The target was a myotubularin phosphatase domain-containing protein from Amniota.

Target sequence: MKTTEWRLSYVNKEFSVCSSYPPVVIVPESVSDDELRRVATFRQGGRFPVLSYYHTKNKMVIMRSSQPLTGTNGRRCREDEKLINATLRHGFRGYIIDTRSLNVAQQARAKGGGFEQEVHYPMWRRIHKCIERPVWTSWLPTATIHIIVKL

Starting nanobody (VHH) binder, numbered sequentially along the chain: QVQLVESGGGLVQAGGSLRLSCAASGRTDGIFAMGWFRQAQGKEREFVATIFNIAGLTYYTNSVKGRFTISRDDATNTVYLQMNSLKPEDTAIYYCAAAEGLPGPPFGSPSAYFYWGQGTQVTVSS

Here is the predicted structure of the unmutated complex.
Amino acid sequence: MKTTEWRLSYVNKEFSVCSSYPPVVIVPESVSDDELRRVATFRQGGRFPVLSYYHTKNKMVIMRSSQPLTGTNGRRCREDEKLINATLRHGFRGYIIDTRSLNVAQQARAKGGGFEQEVHYPMWRRIHKCIERPVWTSWLPTATIHIIVKL
Amino acid sequence: QVQLVESGGGLVQAGGSLRLSCAASGRTDGIFAMGWFRQAQGKEREFVATIFNIAGLTYYTNSVKGRFTISRDDATNTVYLQMNSLKPEDTAIYYCAAAEGLPGPPFGSPSAYFYWGQGTQVTVSS
């Protein structure tokens, strides 16, 4: 049985990994800072998955990231898969919510971007929803990926 | 809508201690982080400490690390700042603040916090 433990990471001190992220972020304890750096090279703008919200009563987790740089060839990053899977607790469902329509996400592959492919993220369900950004996230890019673990 | 009420400020001699409290009320289930900022006369508001609603994780500005401890009582939605070994340069108005999601960069930015208390004065005499 897997239990997710969380830690502060200072990998982005001095904004060295992702200029739009805070210098400190919250990530699963099982993922090292070196692994985070590798994930950052796989994510648009270096925006690797980080904890955005946690609900203490129902234990729901929301992670936030940019699109993966899969390209037309369907590149993968094992550390990205490890990071995302580390958020999934036993007994919970994992959802990847892409704020782009499916058409827009598919077109992004031609420009070097993409979306998480089921074959590489088999424990996760993808949902494409054109979600207008709430006021508290108004600075997020339109290709924001929400990784949600809920009961 | 969240309301934050600070208490515990006052006058204390250098080397002394104070404990600040911040009681949160209203729709608090969306709060991801609560923290403290301070503003000395003639200066900009600066970050002091934040506690997150996960794993008891805490984050401090360097000048208070080892002297200040932030903690939370989940039953009462109250956050505390235990301030030990106080120095005259700690004199400021201390503000409680709350954020609903991960703030933009950096965690210590006041613009990342949407809810603020009225402030409580801390004065450290030499």
């Amino acid at each position: 049985m897997k239990t997710t433990e969380w830690r502060l990471s200072y990998v982005n001190k001095e904004f060295s990994v992702c200029s739009s992220y805070p210098p400190v972020v919250i990530v699963p304890e099982s993922v090292s800072d070196d692994e985070l750096r590798r994930v950052a090279t796989f994510r648009q703008g270096g925006r690797f998955p980080v904890l955005s919200y946690y609900h203490t009563k129902n234990k729901m987790v929301i992670m936030r990231s940019s699109q993966p740089l899969t390209g037309t060839n369907g590149r993968r990053c094992r550390e990205d898969e490890k990071l995302i899977n580390a958020t999934l607790r036993h007994g919970f469902r994992g959802y990847i919510i892409d704020t782009r329509s499916l058409n827009v996400a598919q077109q992004a592959r031609a420009k070097g971007g993409g979306f998480e492919q089921e074959v590489h993220y088999p424990m996760w369900r993808r949902i494409h929803k054109c979600i207008e950004r709430p006021v508290w996230t108004s600075w997020l890019p339109t290709a924001t990926i929400h990784i949600i673990v809920k009961l | 809508q969240v309301q934050l009420v600070e208490s515990g400020g006052g006058l204390v001699q250098a080397g002394g201690s104070l404990r600040l409290s911040c009681a949160a009320s209203g729709r608090t289930d969306g709060i991801f982080a609560m923290g403290w900022f301070r503003q000395a006369q003639g200066k900009e508001r600066e970050f002091v400490a934040t506690i997150f609603n996960i794993a008891g994780l805490t984050y401090y500005t360097n000048s208070v690390k080892g002297r200040f401890t932030i903690s939370r009582d989940d039953a009462t939605n109250t956050v505390y700042l235990q301030m030990n070994s106080l120095k005259p340069e700690d004199t400021a108005i201390y503000y409680c603040a709350a954020a609903e999601g991960l703030p933009g960069p950096p965690f210590g930015s006041p613009s990342a916090y949407f809810y603020w208390g009225q402030g409580t004065q801390v004065t450290v005499s030499s």

All structures and mutation effects were obtained by computation, and none was measured experimentally.

## Candidate 1: L102->F

Under L102->F, in the binder's CDR3 loop, the predicted interface became stronger. Leucine had formed a backbone-to-backbone hydrogen bond with target S52. Phenylalanine kept that bond and added packing against target V25, I26 and S52, although binder P106 lost contact with target P23. The larger ring probably reached hydrophobic surface that leucine had left uncovered. This candidate replaced the starting design as the reference, the best design so far, on which further mutations were made and judged.

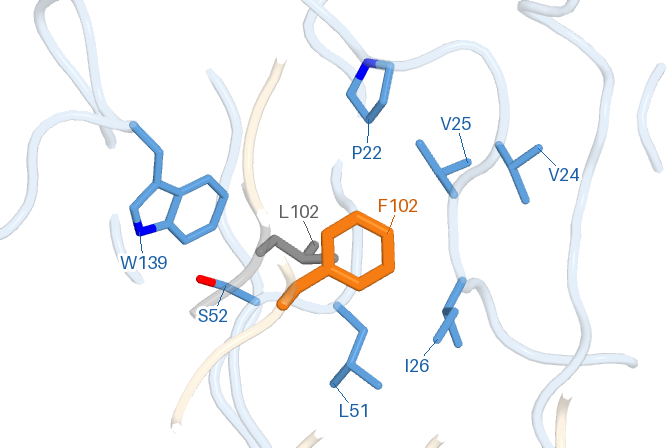
L102->F near target V25, I26 and S52, with the old side chain in gray, the new one in orange and target residues in blue. Dashes in these pictures mark polar contacts in a single prediction; some don't hold up in repeat predictions, and the text doesn't count them.

## Candidate 2: N53->Y and L57->S

Predicted affinity for the variant carrying N53->Y and L57->S, both in CDR2, fell sharply. In the reference, N53 lay against target T56, and L57 against target R7, L8 and I26. The variant could not be placed reliably on the target, so its contacts were unknown. Removing a hydrophobic leucine or adding a bulky tyrosine could each have been responsible. Neither mutation was kept.

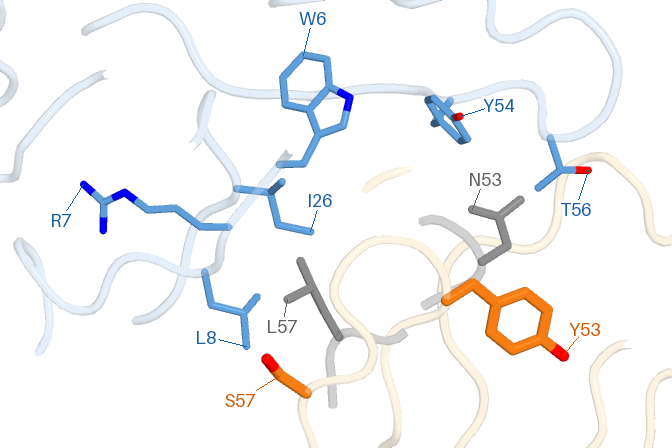
N53->Y and L57->S with target W6, R7, L8, I26, Y54 and T56.

## Candidate 3: M34->I

In the presence of M34->I, in CDR1, modelled binding appeared enhanced. Neither residue touched the target consistently, so the contacts did not explain the gain. This position usually points into the nanobody core, which made an indirect effect on loop shape conceivable. The candidate became the reference.

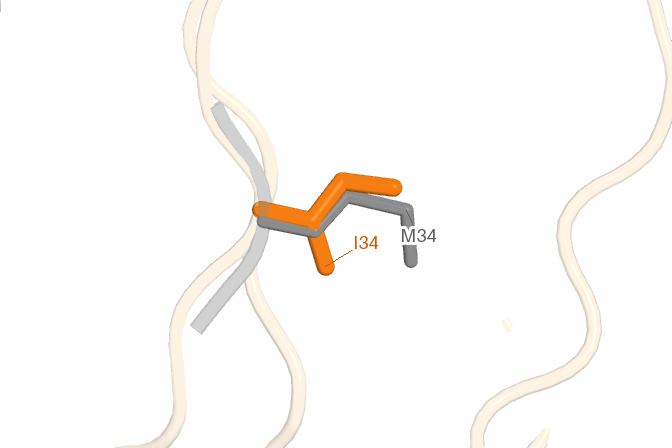
M34->I, with no target residue close enough to be drawn.

## Candidate 4: E100->L and G101->S

For predicted binding, the CDR3 pair E100->L and G101->S was beneficial. Position 100 only grazed target Y53 before and after. S101 kept glycine's marginal contact with target S52 and W136, but not with Y53. Removing a charge or restricting a flexible backbone may have helped, but such faint contacts established neither explanation. Both mutations entered the reference.

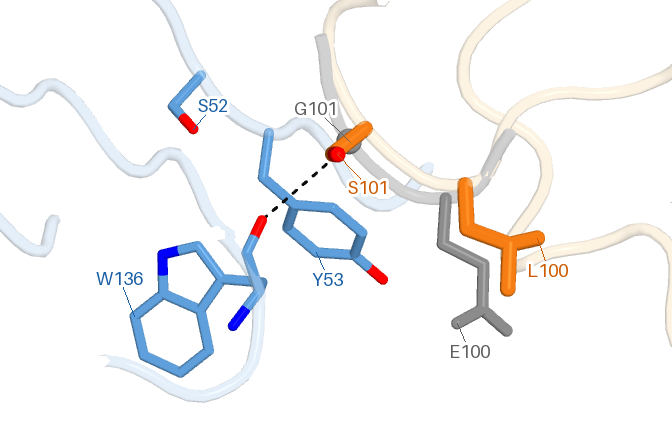
E100->L and G101->S beside target S52, Y53 and W136.

## Candidate 5: I54->L and Y59->H

The combination of I54->L and Y59->H, in CDR2, hurt predicted binding severely. L54 still packed against target W6 and Y54 but lost L51, suggesting that side-chain branching mattered here. H59 contacted and hydrogen-bonded to target Y10 but gave up tyrosine's contact with V24. Elsewhere, binder N53 lost its hydrogen bond to the target Y54 backbone, while binder F107 gained contact with target P23. The losses apparently outweighed the gains, and the reference was retained.

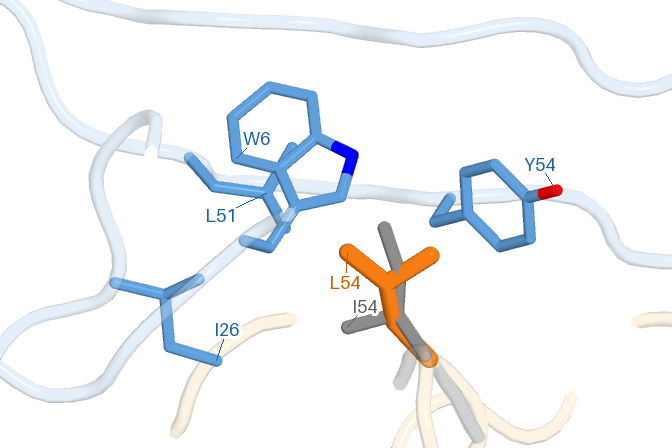
I54->L among target W6, I26, L51 and Y54.

## Candidate 6: F52->V

With F52->V, in CDR2, the computed interface became much weaker. Valine packed against target I26 as phenylalanine had, so no lost contact accounted for the drop. A small, branched side chain presumably filled this space less completely than a broad ring. The mutation was discarded.

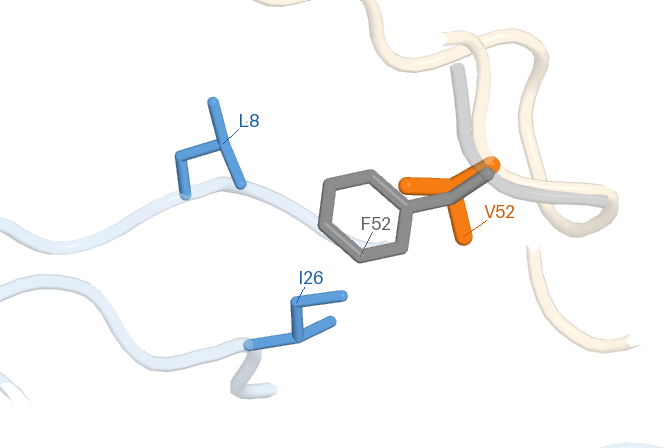
F52->V next to target L8 and I26.

## Candidate 7: F52->L

Predicted affinity for the F52->L variant went down steeply. Leucine only brushed target I26. Binder L57 also lost I26 and binder F32 lost target Y53, while binder F107 picked up target L8 and I26. Together with the valine result, this rearrangement suggested that hydrophobicity alone was insufficient and that the ring's size or flat shape mattered. The reference kept F52.

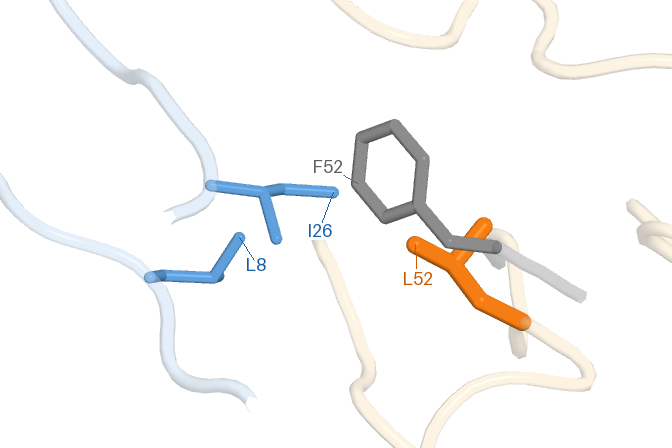
F52->L next to target L8 and I26.

## Candidate 8: L57->D and Y59->V

In the presence of L57->D and Y59->V, modelled binding appeared greatly diminished. In the reference, L57 covered target W6, R7, L8 and I26, and Y59 rested on target Y10 and V24. No dependable binding geometry emerged for the variant. Burying aspartate's charge on a largely nonpolar patch would be costly, and valine lacks tyrosine's reach, so either could have contributed. Both were dropped.

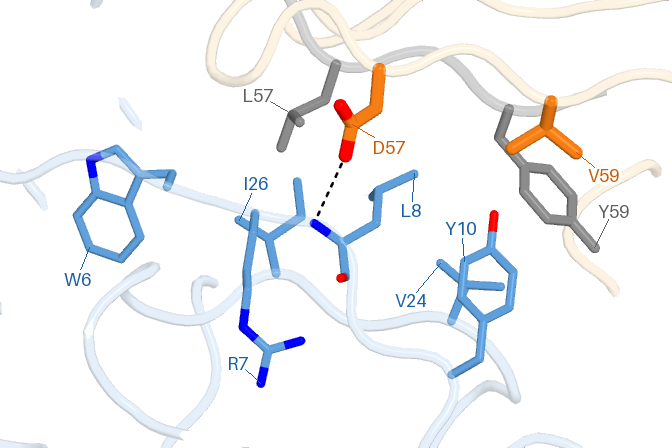
L57->D and Y59->V with target W6, R7, L8, Y10, V24 and I26.

## Candidate 9: F102->V

For computed binding, F102->V in CDR3 was very harmful. Valine preserved the backbone hydrogen bond and packing with target S52 but no longer reached V25 or I26. New contacts from binder S101 to target Y53 and from binder F107 to target I26 did not compensate. Phenylalanine had now outperformed both leucine and valine with the backbone bond intact, pointing to side-chain packing as its advantage. F102 stayed in the reference.

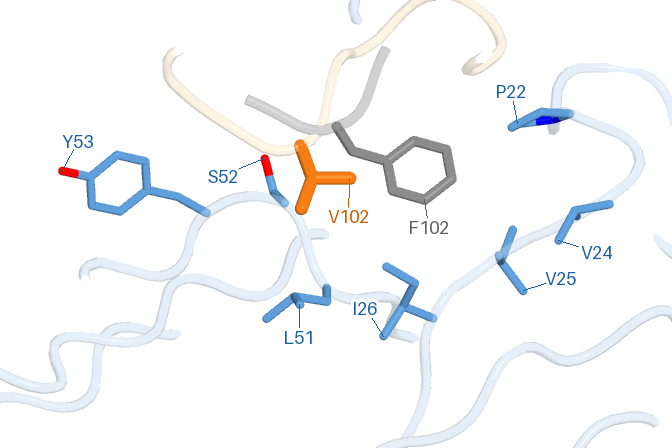
F102->V among target P22, V24, V25, I26, L51, S52 and Y53.

## Candidate 10: D29->N and L57->Q

Together, D29->N in CDR1 and L57->Q in CDR2 badly hurt predicted binding. N29 kept the packing against target H55 and K57 and added a backbone-to-backbone hydrogen bond with T56. Q57, however, retained only target L8, losing W6, R7 and I26, and binder N53 lost its bond to the target Y54 backbone. Binder F52 gained target L8, and binder F102 gained target P22 and a backbone hydrogen bond to W139. A polar amide on leucine's hydrophobic patch seemed the likelier cause, although it was not tested alone. The reference was unchanged.

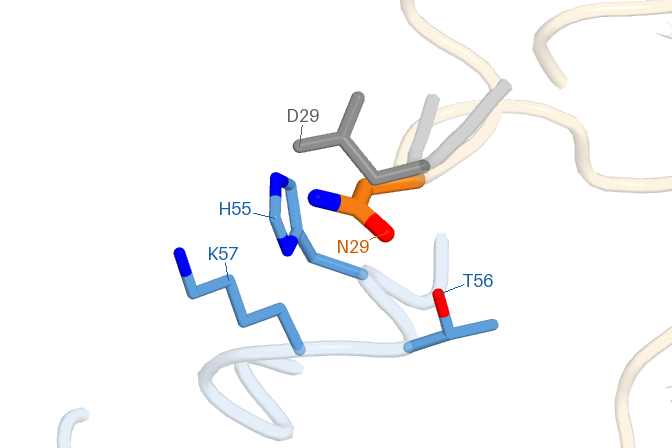
D29->N beside target H55, T56 and K57.

## Candidate 11: L57->N and G104->N

Under L57->N in CDR2 and G104->N in CDR3, the predicted interface became far weaker. L57 had packed against target W6, R7, L8 and I26, whereas G104 had only skimmed target W139. The variant's position was too uncertain to assign contacts. The result again fitted a need for a nonpolar residue at 57, though losing glycine's flexibility may also have mattered. Neither mutation was carried forward.

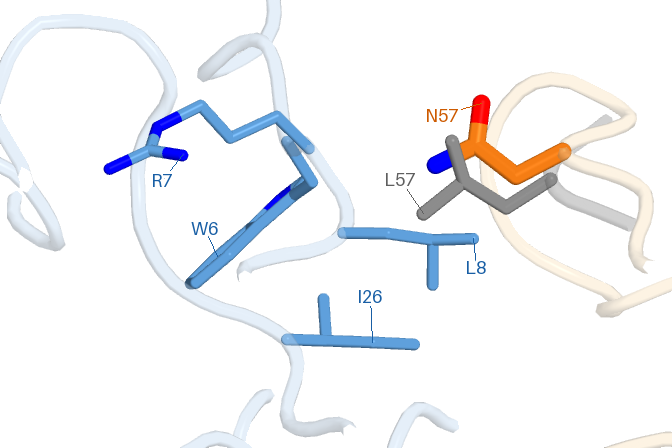
L57->N with target W6, R7, L8 and I26.

## Candidate 12: N53->Q and A55->L

Expected affinity for the CDR2 variant with N53->Q and A55->L dropped substantially. Glutamine still touched target T56 but lacked asparagine's hydrogen bond to the Y54 backbone, perhaps because its extra methylene displaced the amide. L55 packed against target W6, where alanine had only grazed T3 and W6, and binder F102 and F107 gained target P22 and P23, respectively. The added packing did not rescue the pair, which was rejected.

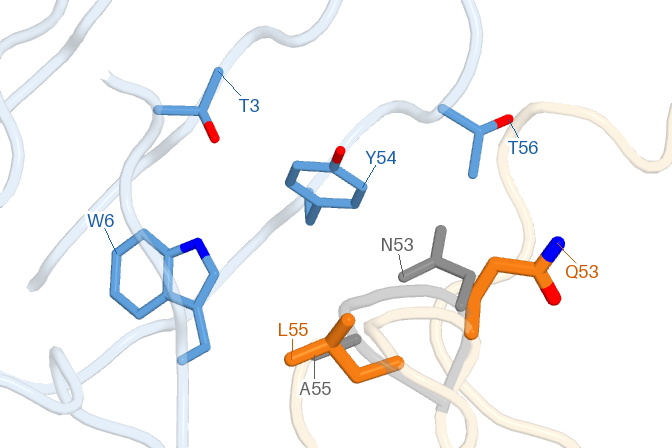
N53->Q and A55->L near target T3, W6, Y54 and T56.

## Candidate 13: P103->S and P105->R

With P103->S and P105->R in CDR3, modelled binding appeared enhanced. S103 lightly touched target W139, where proline had made no consistent contact. R105 only brushed target P22 and S138, whereas P105 had packed against P22 and W139.

Other changes lay farther away. Binder D29 gained a backbone-to-backbone hydrogen bond with target T56, binder F52 gained target L8, binder F32 exchanged target Y54 for S52, and binder F102 lost target I26. The local contacts did not explain the improvement, but removing the rigid prolines may have let the binder settle differently. Both mutations joined the reference.

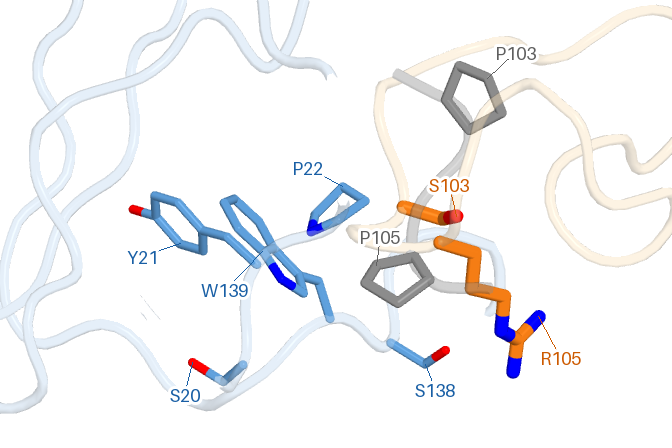
P103->S and P105->R near target S20, Y21, P22, S138 and W139.

## Candidate 14: F114->M

For predicted binding, F114->M in CDR3 was essentially inconsequential. Neither side chain made lasting contact with the target, consistent with a position outside the interface. Binder P106 lost contact with target P23 at no evident cost. With no clear gain, the reference kept F114.

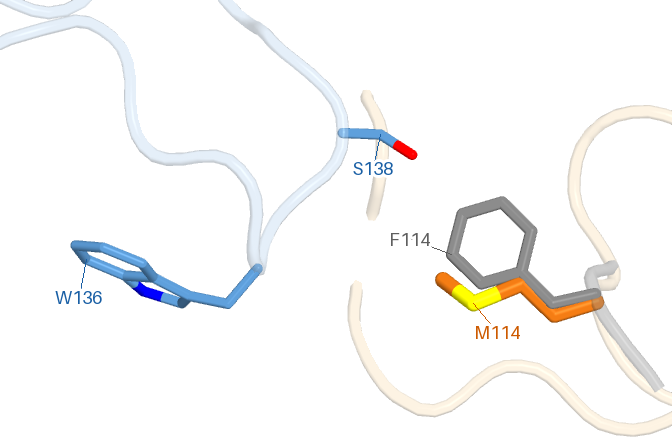
F114->M with target W136 and S138.

## Candidate 15: F107->I

The F107->I change in CDR3 hurt computed binding. Phenylalanine had rested on target V24, whereas isoleucine made no stable contact. Binder F32 also lost target S52, and binder F102 lost target V50. The ring probably supplied the reach needed for V24 and may have steadied other interface residues. The mutation was not adopted.

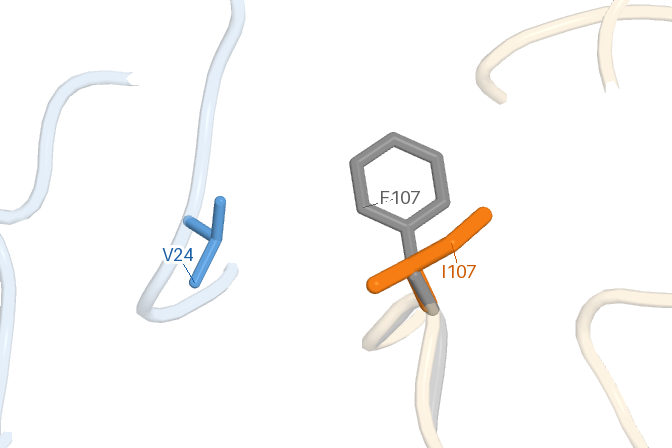
F107->I beside target V24.

## Candidate 16: F52->P and L100->I

Under F52->P in CDR2 and L100->I in CDR3, the modelled interface became much weaker. F52 had packed against target L8 and I26, while L100 had scarcely reached target Y53. No trustworthy complex was obtained for the variant. Given the earlier results at 52, loss of the ring was the likelier cause, possibly compounded by proline's backbone constraints, but the mutations were not separated. The reference stood.

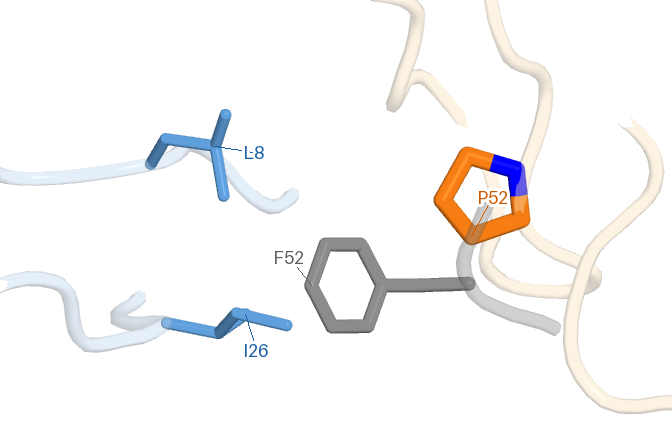
F52->P next to target L8 and I26.

## Candidate 17: D29->Y and I54->W

Predicted affinity for the variant with D29->Y in CDR1 and I54->W in CDR2 went down. Y29 preserved the packing against target H55 and K57 and the backbone hydrogen bonding to T56 but, being uncharged, lost the salt bridge to K57. W54 contacted target W6, I26, L51 and Y54, as isoleucine had. Its binder neighbor N53, however, lost its hydrogen bond to target Y54 and its packing against Y54 and T56. Either the missing charge or crowding by tryptophan could have explained the decline, and neither mutation was kept.

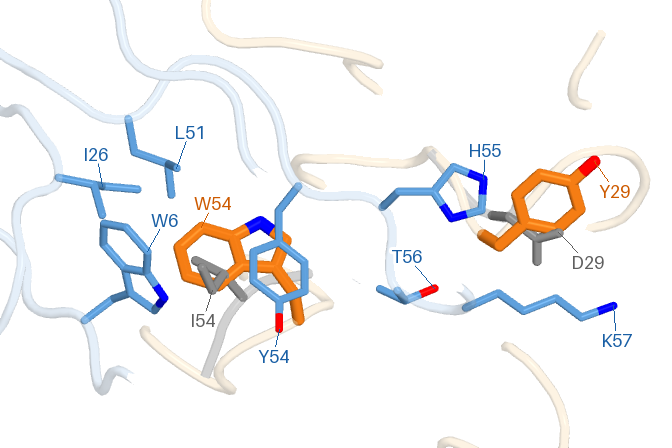
D29->Y and I54->W with target W6, I26, L51, Y54, H55, T56 and K57.

## Candidate 18: N53->V and P106->V

In the presence of N53->V in CDR2 and P106->V in CDR3, computed binding appeared strongly diminished. V53 still packed against target Y54 and T56 but had no polar side chain to bond with the Y54 backbone. V106 lost proline's contacts with target P22 and P23. Elsewhere, binder F32 shifted from target S52 to Y54, target I26 gained binder F102 but lost I54, and binder F52 lost target L8. Both mutations removed direct interactions, so either may have been costly. The reference was retained.

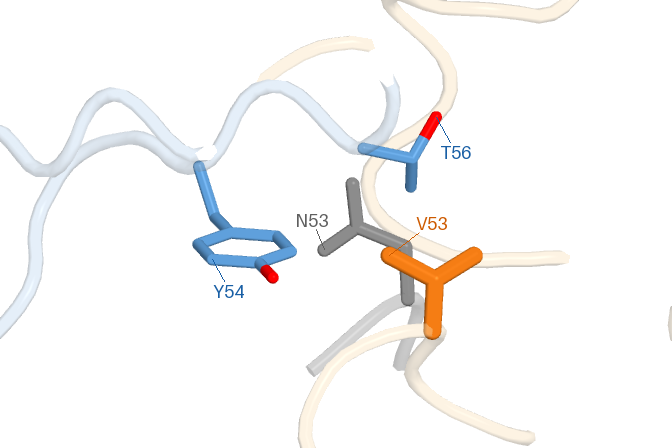
N53->V beside target Y54 and T56.

## Final design and target preferences

Candidate 13 was the best design overall, with far better predicted binding than the start. It carried M34->I, E100->L, G101->S, L102->F, P103->S and P105->R.

Final sequence: QVQLVESGGGLVQAGGSLRLSCAASGRTDGIFAIGWFRQAQGKEREFVATIFNIAGLTYYTNSVKGRFTISRDDATNTVYLQMNSLKPEDTAIYYCAAALSFSGRPFGSPSAYFYWGQGTQVTVSS

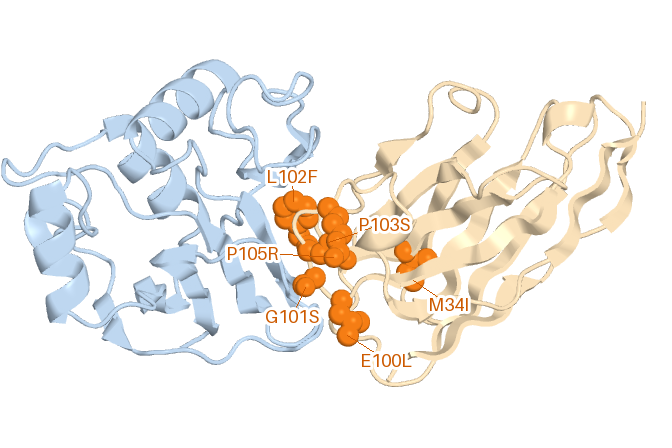
The final complex, with the target in pale blue, the binder in pale orange and side chains that differ from the start as orange spheres.

The predictions favored close-fitting hydrophobic coverage of the target strands bearing W6, L8, I26 and L51, supplied by binder F32, F52, I54 and L57. Binder F102 extended this coverage to target P22, V25, V50 and W139, while its backbone bonded to S52 and R64. Binder Y59, P106 and F107 covered the target loops at Y10 and P22 to V24. The clearest evidence, from single mutations, supported phenylalanine at binder positions 52, 102 and 107, where every aliphatic alternative tested fared worse.

Along target Y54 to K57, the predictions favored specific polar partners: a short amide at binder 53 to bond with the Y54 backbone, and an acidic residue at binder 29 to pair with K57. These preferences, like those for binder I54, L57, Y59 and P106, rested on paired mutations and were less certain, and F32 was never varied.

Gains also came from binder positions with little or no contact in the final complex, namely 34 and the pairs 100/101 and 103/105. The changes to avoid, according to the predictions, were shrinking the interface aromatics, placing a polar or charged residue at 57, and disturbing the N53 hydrogen bond, whether directly or through nearby CDR2 mutations.